# Mutating a minibinder against a DUF736 domain-containing protein

The target was a DUF736 domain-containing protein from Hyphomicrobiales.

Target sequence: MAVIGEFTTSGNTILGTVRTLTVGFKARLNPIDRTSRDAPDFRVMSGTAEVGAAWKSTSSDGEPYISVKLDDPSFPAPITAALWPSETDGDYALVWSRQKRDG

Starting binder: SLTRRQIRRVLRQFARHSPEARRVAREALRYLRERRLREARRAARRLIRIAERFADRDPFKYVHYYFLFRRILRELLAQ

Predicted starting complex, target first:
């Protein structure tokens, strides 16, 4: 696994940075009103660009996390990752792994 | 911040995942009970490394332990 970002909560928005070997950008998770159960909980923005979506979820051990999918024409491939609460309340680490997770 | 009860719950929960996790979690529980903070901090650092290895193979199942143990270490260092 790799930590590819650090995020913090500011009001209703979760914001931070994504950094890999080939991509680096500031990101914001903006809450959206869901119109269906499969709709995302957040739109992921970098500036004015929409670069992904995110869904609130719960692990098998009952721990909350946020599933994140990032995609942009400049990426070699979509980035599938998860935001996990880190050691400070309101903070998250964006964790990536080679394994894909299908919803 | 985490209470002693919460810390013990996390340690007991993690102990169920392997013999290695059980051994080090039991050491951490003992050191906390005996108020041996330096040893408890060392055990927490070992638990972080174990959780990281487990998360490398199954991050969905284990990565939250990695962050919980980092939080526990932070709390122990503040004492």
């Amino acid at each position: 696994m790799a930590v590819i970002g650090e995020f913090t909560t500011s009001g209703n928005t979760i914001l931070g940075t994504v950094r890999t070997l080939t991509v680096g950008f500031k990101a914001r998770l903006n809450p959206i009103d869901r119109t269906s159960r499969d709709a995302p909980d957040f739109r992921v923005m970098s500036g004015t660009a929409e670069v992904g979506a995110a869904w609130k979820s719960t692990s098998s051990d009952g721990e909350p996390y946020i599933s994140v999918k990032l995609d942009d024409p400049s990426f070699p491939a979509p980035i599938t990752a998860a935001l996990w609460p880190s050691e400070t309340d309101g903070d998250y680490a964006l964790v990536w792994s080679r394994q894909k997770r299908d919803g | 911040s985490l209470t002693r009860r919460q810390i013990r719950r996390v340690l007991r929960q993690f102990a169920r995942h392997s013999p290695e996790a059980r051994r080090v979690a039991r050491e951490a529980l003992r050191y906390l009970r005996e108020r041996r903070l330096r040893e408890a901090r060392r055990a927490a650092r070992r638990l972080i490394r174990i959780a990281e290895r487990f998360a490398d193979r199954d991050p969905f199942k284990y990565v939250h332990y990695y962050f919980l143990f980092r939080r526990i270490l932070r709390e122990l260092l503040a004492q």

All structures and binding outcomes here were computed predictions, not measurements.

## Step 1: D56V + R57N + H64Y

These mutations replaced binder Asp56 and Arg57 in helix 3 and His64 in helix 4. None had assignable contacts, because the starting design had no reliable placement on the target. The set yielded a binder predicted to grip less firmly. Its placement was also uncertain, leaving no structural explanation, and the starting design remained the running best.

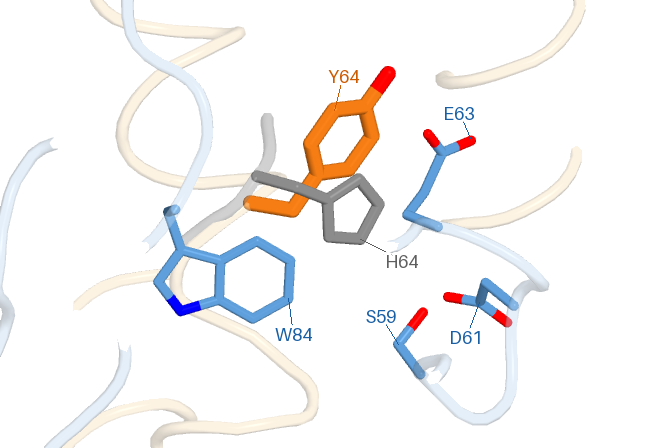
H64Y near target Asp61, Glu63 and Trp84, with the old side chain gray, the new one orange and target residues blue. These views use one predicted model apiece and draw its polar contacts as dashes; only those that persist from model to model count as bonds in the text.

## Step 2: D56W + Y65A + F67Y

Binder Asp56 changed along with two helix 4 aromatics, Tyr65 and Phe67, again with no known partners. In the prediction, this made for a worse binder. No dependable complex emerged to explain why, and the mutations were dropped.

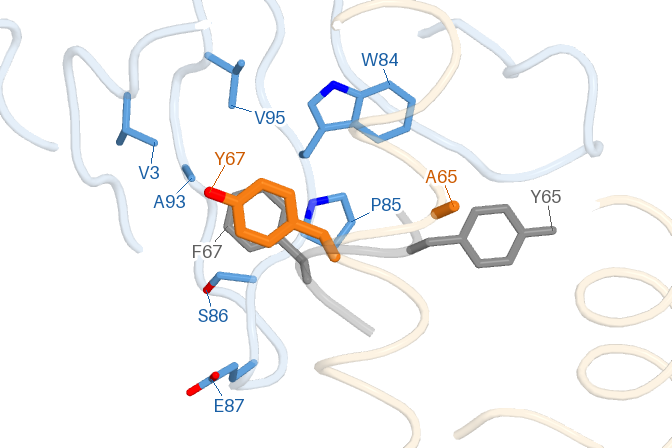
F67Y and Y65A, with target Trp84, Ser86, Ala93 and Val95.

## Step 3: F60H + R74K

Binder Phe60 and Arg74, toward opposite ends of helix 4, likewise had no established contacts. The computed effect was favorable, and the pair became the running best.

The binder now had a credible position. Its Lys74 lay against target Glu87 and hydrogen-bonded to target Thr88, while its His60 made no consistent contact. Lysine plausibly suited that acidic, polar loop, but neither mutation could take the credit alone.

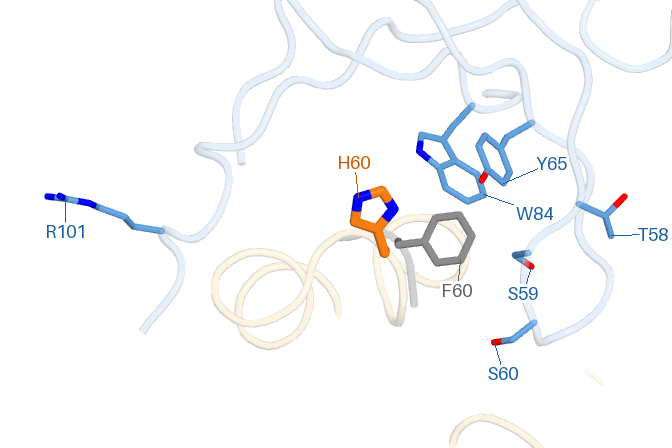
F60H near target Ser60, Tyr65 and Trp84.

## Step 4: L32I + V63T + H64P

Binder Leu32, in helix 2, had no regular target partner. In helix 4, Val63 rested on target Met1, Trp84 and Val95, while His64 touched target Glu63 and Trp84 and hydrogen-bonded to target Asp61. The modelling suggested better binding, and all three mutations were carried forward.

On the binder, Ile32 stayed out of contact, Thr63 kept valine's partners, and Pro64 kept histidine's except target Asp61. Binder His17 now hydrogen-bonded to that aspartate, and binder His60 packed against and hydrogen-bonded to target Tyr65. A compact proline, often tolerated near a helix's start, may have let these neighbors settle in, though its contribution was not isolated.

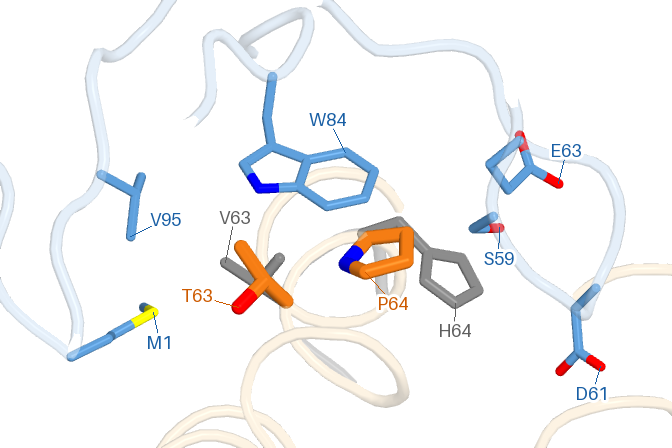
H64P and V63T, with target Met1, Asp61, Glu63, Trp84 and Val95.

## Step 5: R71Q

Binder Arg71, in helix 4, gripped a target loop: it hydrogen-bonded to the Ser86 backbone, leaned on Glu87 and formed a salt bridge with Asp89. The variant was predicted to be a much weaker binder and was discarded.

It had no reliable placement. Glutamine can donate hydrogen bonds, but it is shorter and neutral, so this acidic loop probably favored arginine's reach and charge.

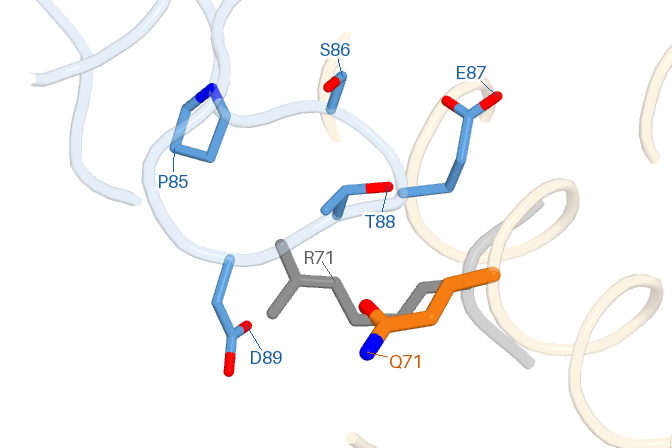
R71Q beside target Ser86, Glu87 and Asp89.

## Step 6: R9H + R71I

Binder Arg9, in helix 1, formed a salt bridge with target Glu63, and binder Arg71 held the target's Ser86–Asp89 loop. Against the running best, the pair lost heavily on predicted binding and was not kept.

The complex became uncertain. Removing positive charge at two acidic sites was a likely cause, though the two effects could not be separated.

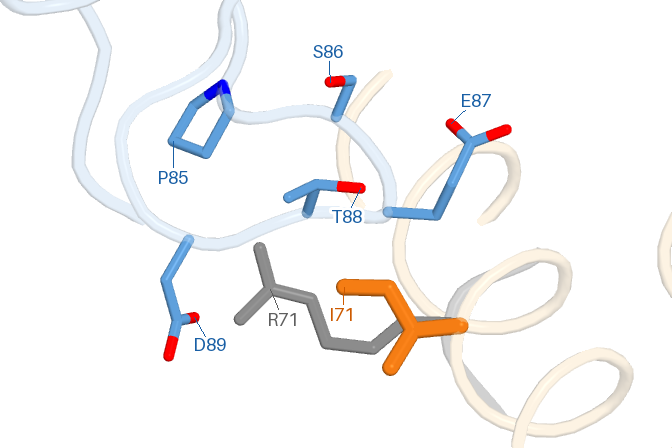
R71I overlaid on the earlier design's pose, near target Ser86, Glu87 and Asp89.

## Step 7: H17K

Binder His17, in helix 1, hydrogen-bonded to Asp61 in a target loop. H17K yielded a binder predicted to grip more firmly, and it became the running best.

The hydrogen bond gave way to a salt bridge with the same aspartate. Histidine is mostly uncharged at neutral pH, so lysine's dependable positive charge probably made a better match.

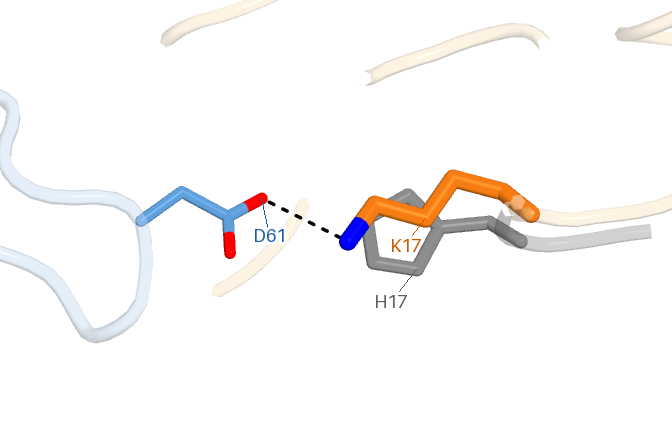
H17K with target Asp61.

## Step 8: F67E

Binder Phe67, midway along helix 4, sat on target Trp84, Ser86, Ala93 and Val95. Glutamate made for a much worse binder in the prediction and was rejected.

No trustworthy placement remained. Covering this largely nonpolar patch with a carboxylate would sacrifice hydrophobic packing and partly bury a charge, which likely explained the loss.

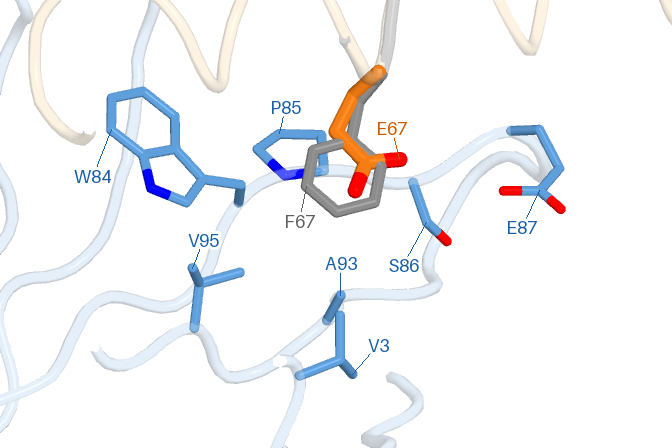
F67E overlaid on the earlier design's pose, with target Trp84, Ser86, Ala93 and Val95.

## Step 9: K61H

Binder Lys61, early in helix 4, had no persistent target contact. The mutation had essentially no computed effect, so the running best stood.

Binder His61 did hydrogen-bond to target Ser60. Such a bond may have gained little over the bonds both groups could already make with water.

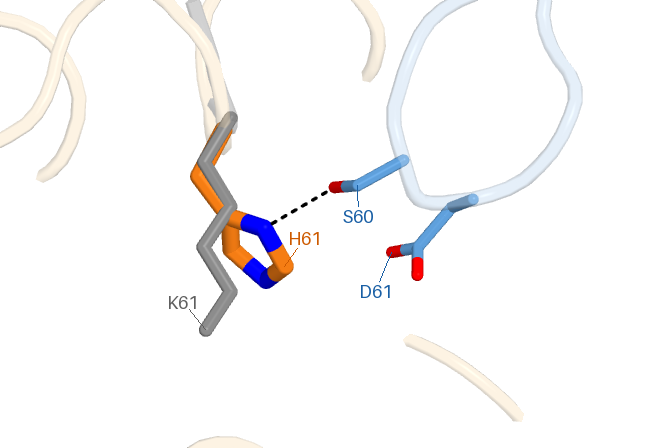
K61H near target Ser60 and Asp61.

## Step 10: R71I

Binder Arg71 still engaged target Ser86, Glu87 and Asp89, and this time isoleucine was introduced alone, with binder Lys17 in place. The modelling suggested poorer binding, and arginine stayed.

Binder Ile71 touched target Ser86 and Glu87 but could make neither the hydrogen bond nor the salt bridge. Binder His60 also stopped packing against target Tyr65. As with glutamine, a neutral side chain seemed unable to stand in for arginine.

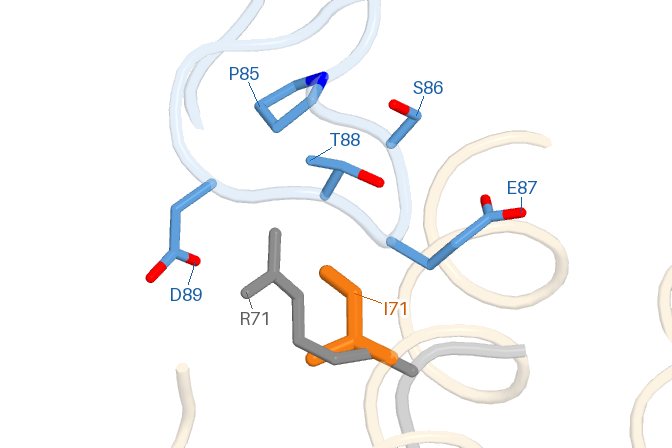
R71I beside target Ser86, Glu87 and Asp89.

## Step 11: T63V + P64H

This step restored two original binder residues. Thr63 had been touching target Met1, Trp84 and Val95, and Pro64 target Glu63 and Trp84. The variant was a weaker binder by prediction and was set aside.

Binder Val63 kept the same partners, and binder His64 added contact with target Asp61, while binder Tyr65 lost its packing there. Histidine may have crowded that spot. The result supported threonine and proline as a pair without showing which mattered more.

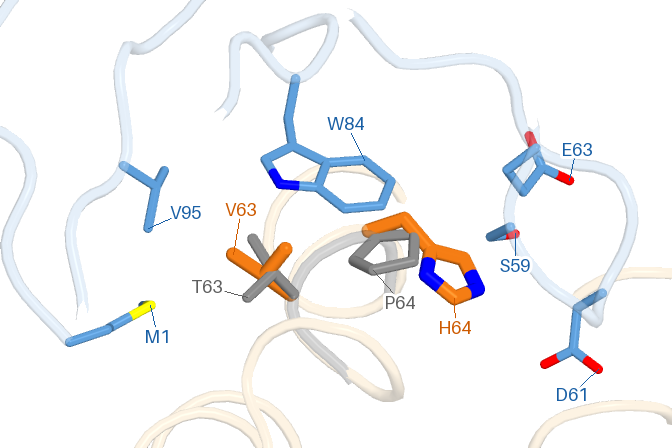
T63V and P64H, with target Met1, Asp61, Glu63, Trp84 and Val95.

## Step 12: R9Y + R57V + Y65R

Binder Arg9 paired with target Glu63, binder Arg57 had no stable partner, and binder Tyr65 both packed against and hydrogen-bonded to target Asp61. The trio lost by a wide margin on predicted binding and was dropped.

The model could no longer place the binder with confidence. Losing the salt bridge or the tyrosine's contacts could have been responsible, but blame could not be assigned.

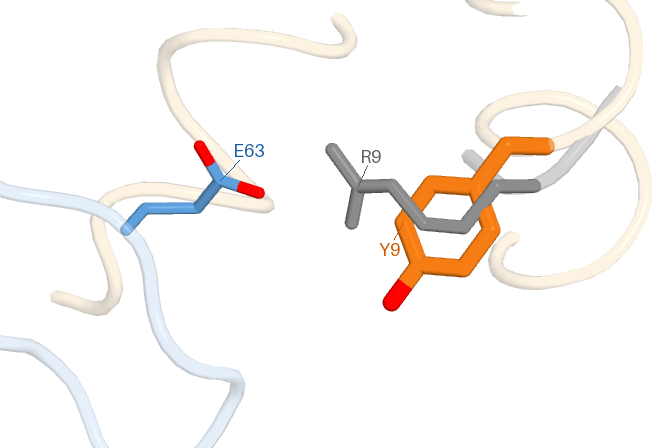
R9Y overlaid on the earlier design's pose, with target Glu63.

## Step 13: P64L + K74Q

Binder Pro64 nestled against target Glu63 and Trp84, while binder Lys74 contacted target Glu87 and Thr88. The pair yielded a binder expected to grip far less firmly, so the running best held.

Its position was unresolved. Leucine may have been too bulky where proline fitted, or glutamine may have lacked the charge suited to the acidic loop.

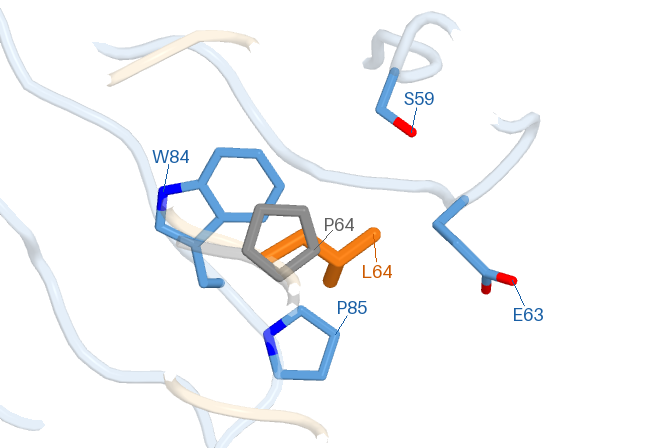
P64L near target Glu63 and Trp84.

## Step 14: T63S

Binder Thr63 lay against target Met1, Trp84 and Val95. Serine, which lacks threonine's methyl group, made for a much better binder in the prediction and became the running best.

Binder Ser63 touched only target Val95, and binder Tyr65 gave up its packing against target Asp61, but binder His60 now reached target Trp84. The smaller, unbranched side chain may have let helix 4 seat itself better than valine or threonine allowed. The contacts alone did not explain the size of the gain.

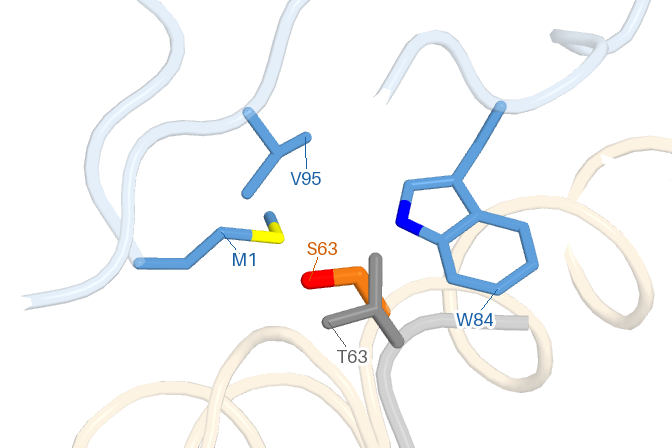
T63S with target Met1, Trp84 and Val95.

## Step 15: H60F

Binder His60 packed against target Tyr65 and Trp84 and hydrogen-bonded to the tyrosine. Restoring phenylalanine was computed to be unfavorable, and histidine was retained.

Binder Phe60 met both aromatic rings but could not form the hydrogen bond. That suggested histidine's value lay in combining a flat ring with polar nitrogens.

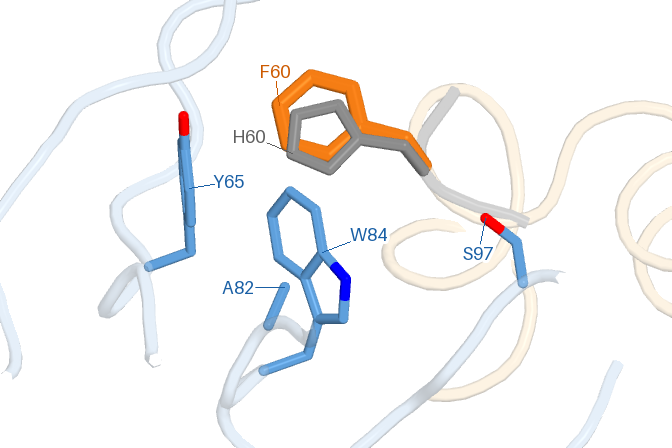
H60F with target Tyr65 and Trp84.

## Step 16: L29E + F67Y

Binder Leu29, in helix 2, made no lasting target contact, while binder Phe67 covered target Trp84, Ser86, Ala93 and Val95. The modelling suggested much poorer binding, and both mutations were discarded.

The complex was no longer well defined. Tyrosine's hydroxyl may have fitted the nonpolar patch badly, or glutamate may have disturbed the binder's own fold.

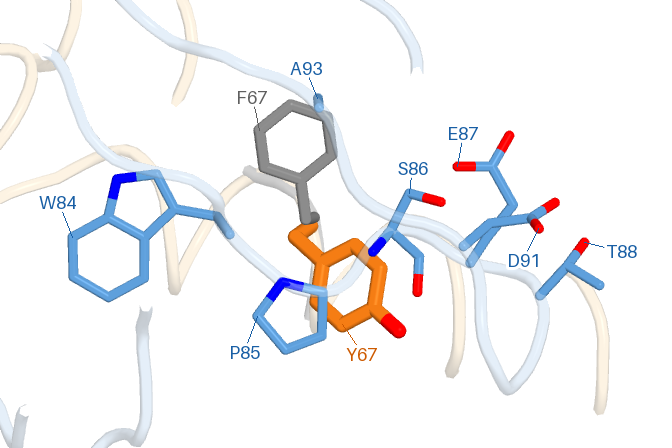
F67Y overlaid on the earlier design's pose, near target Trp84, Ser86 and Ala93.

## Step 17: D56S + R71L

Binder Asp56 hydrogen-bonded to the backbone of target Met1, and binder Arg71 held the target's Ser86–Asp89 loop. The variant was predicted to be a far weaker binder and was not adopted.

It lacked a convincing placement. This agreed with the earlier losses on replacing that arginine, although D56S may also have contributed.

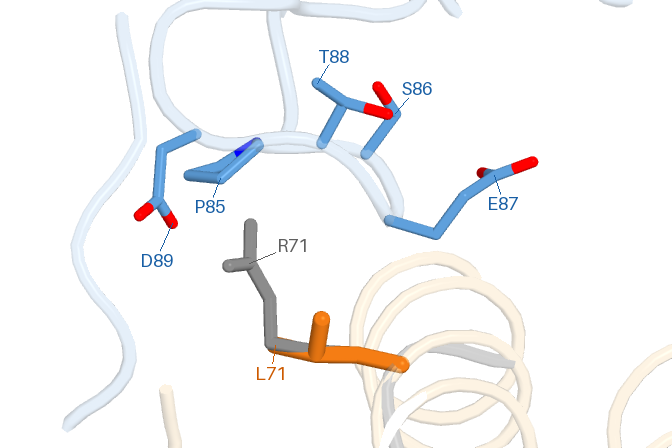
R71L overlaid on the earlier design's pose, with target Ser86, Glu87 and Asp89.

## What this target wants from a binder

The best design came from step 14 and carried H17K + L32I + F60H + V63S + H64P + R74K. It had a confidently modelled interface and far better predicted binding than the start.

Final binder: SLTRRQIRRVLRQFARKSPEARRVAREALRYIRERRLREARRAARRLIRIAERFADRDPHKYSPYYFLFRRILKELLAQ

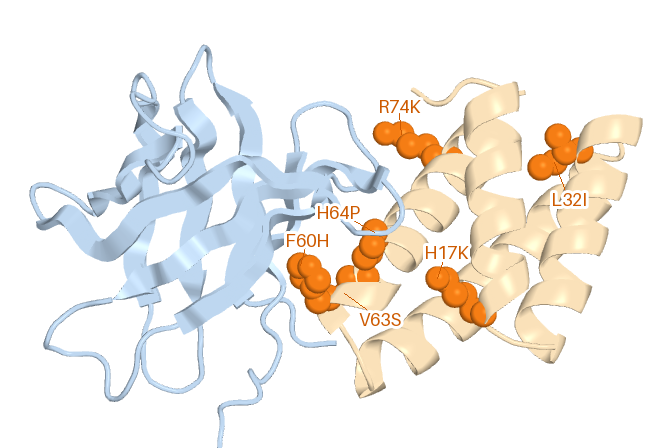
The whole final complex, with the target pale blue, the binder pale orange and side chains that differ from the start as orange spheres.

The predictions favored binder helix 4 lying across target Trp84 and Val95. On the binder, that meant a hydrophobic ring at 67 (phenylalanine), a small side chain at 63 (serine), and a hydrogen-bonding ring at 60 (histidine) facing target Tyr65. Proline at binder position 64 was favored too, though it was never tested alone.

Around that center, the predictions favored positive charge opposite the target's acidic residues. Single mutations supported binder Arg71 against target Asp89 and binder Lys17 against target Asp61. Binder Arg9 and Arg70 also formed salt bridges, with target Glu63 and Glu87 respectively, and binder Lys74 hydrogen-bonded to target Thr88, but their individual contributions were not established.

The changes to avoid, by these predictions, were neutral residues at binder position 71, an acid at 67, branched side chains at 63 and loss of the hydrogen bond at 60. Tyrosine at 67 and larger residues at 64 were also suspect, though they appeared only alongside other mutations.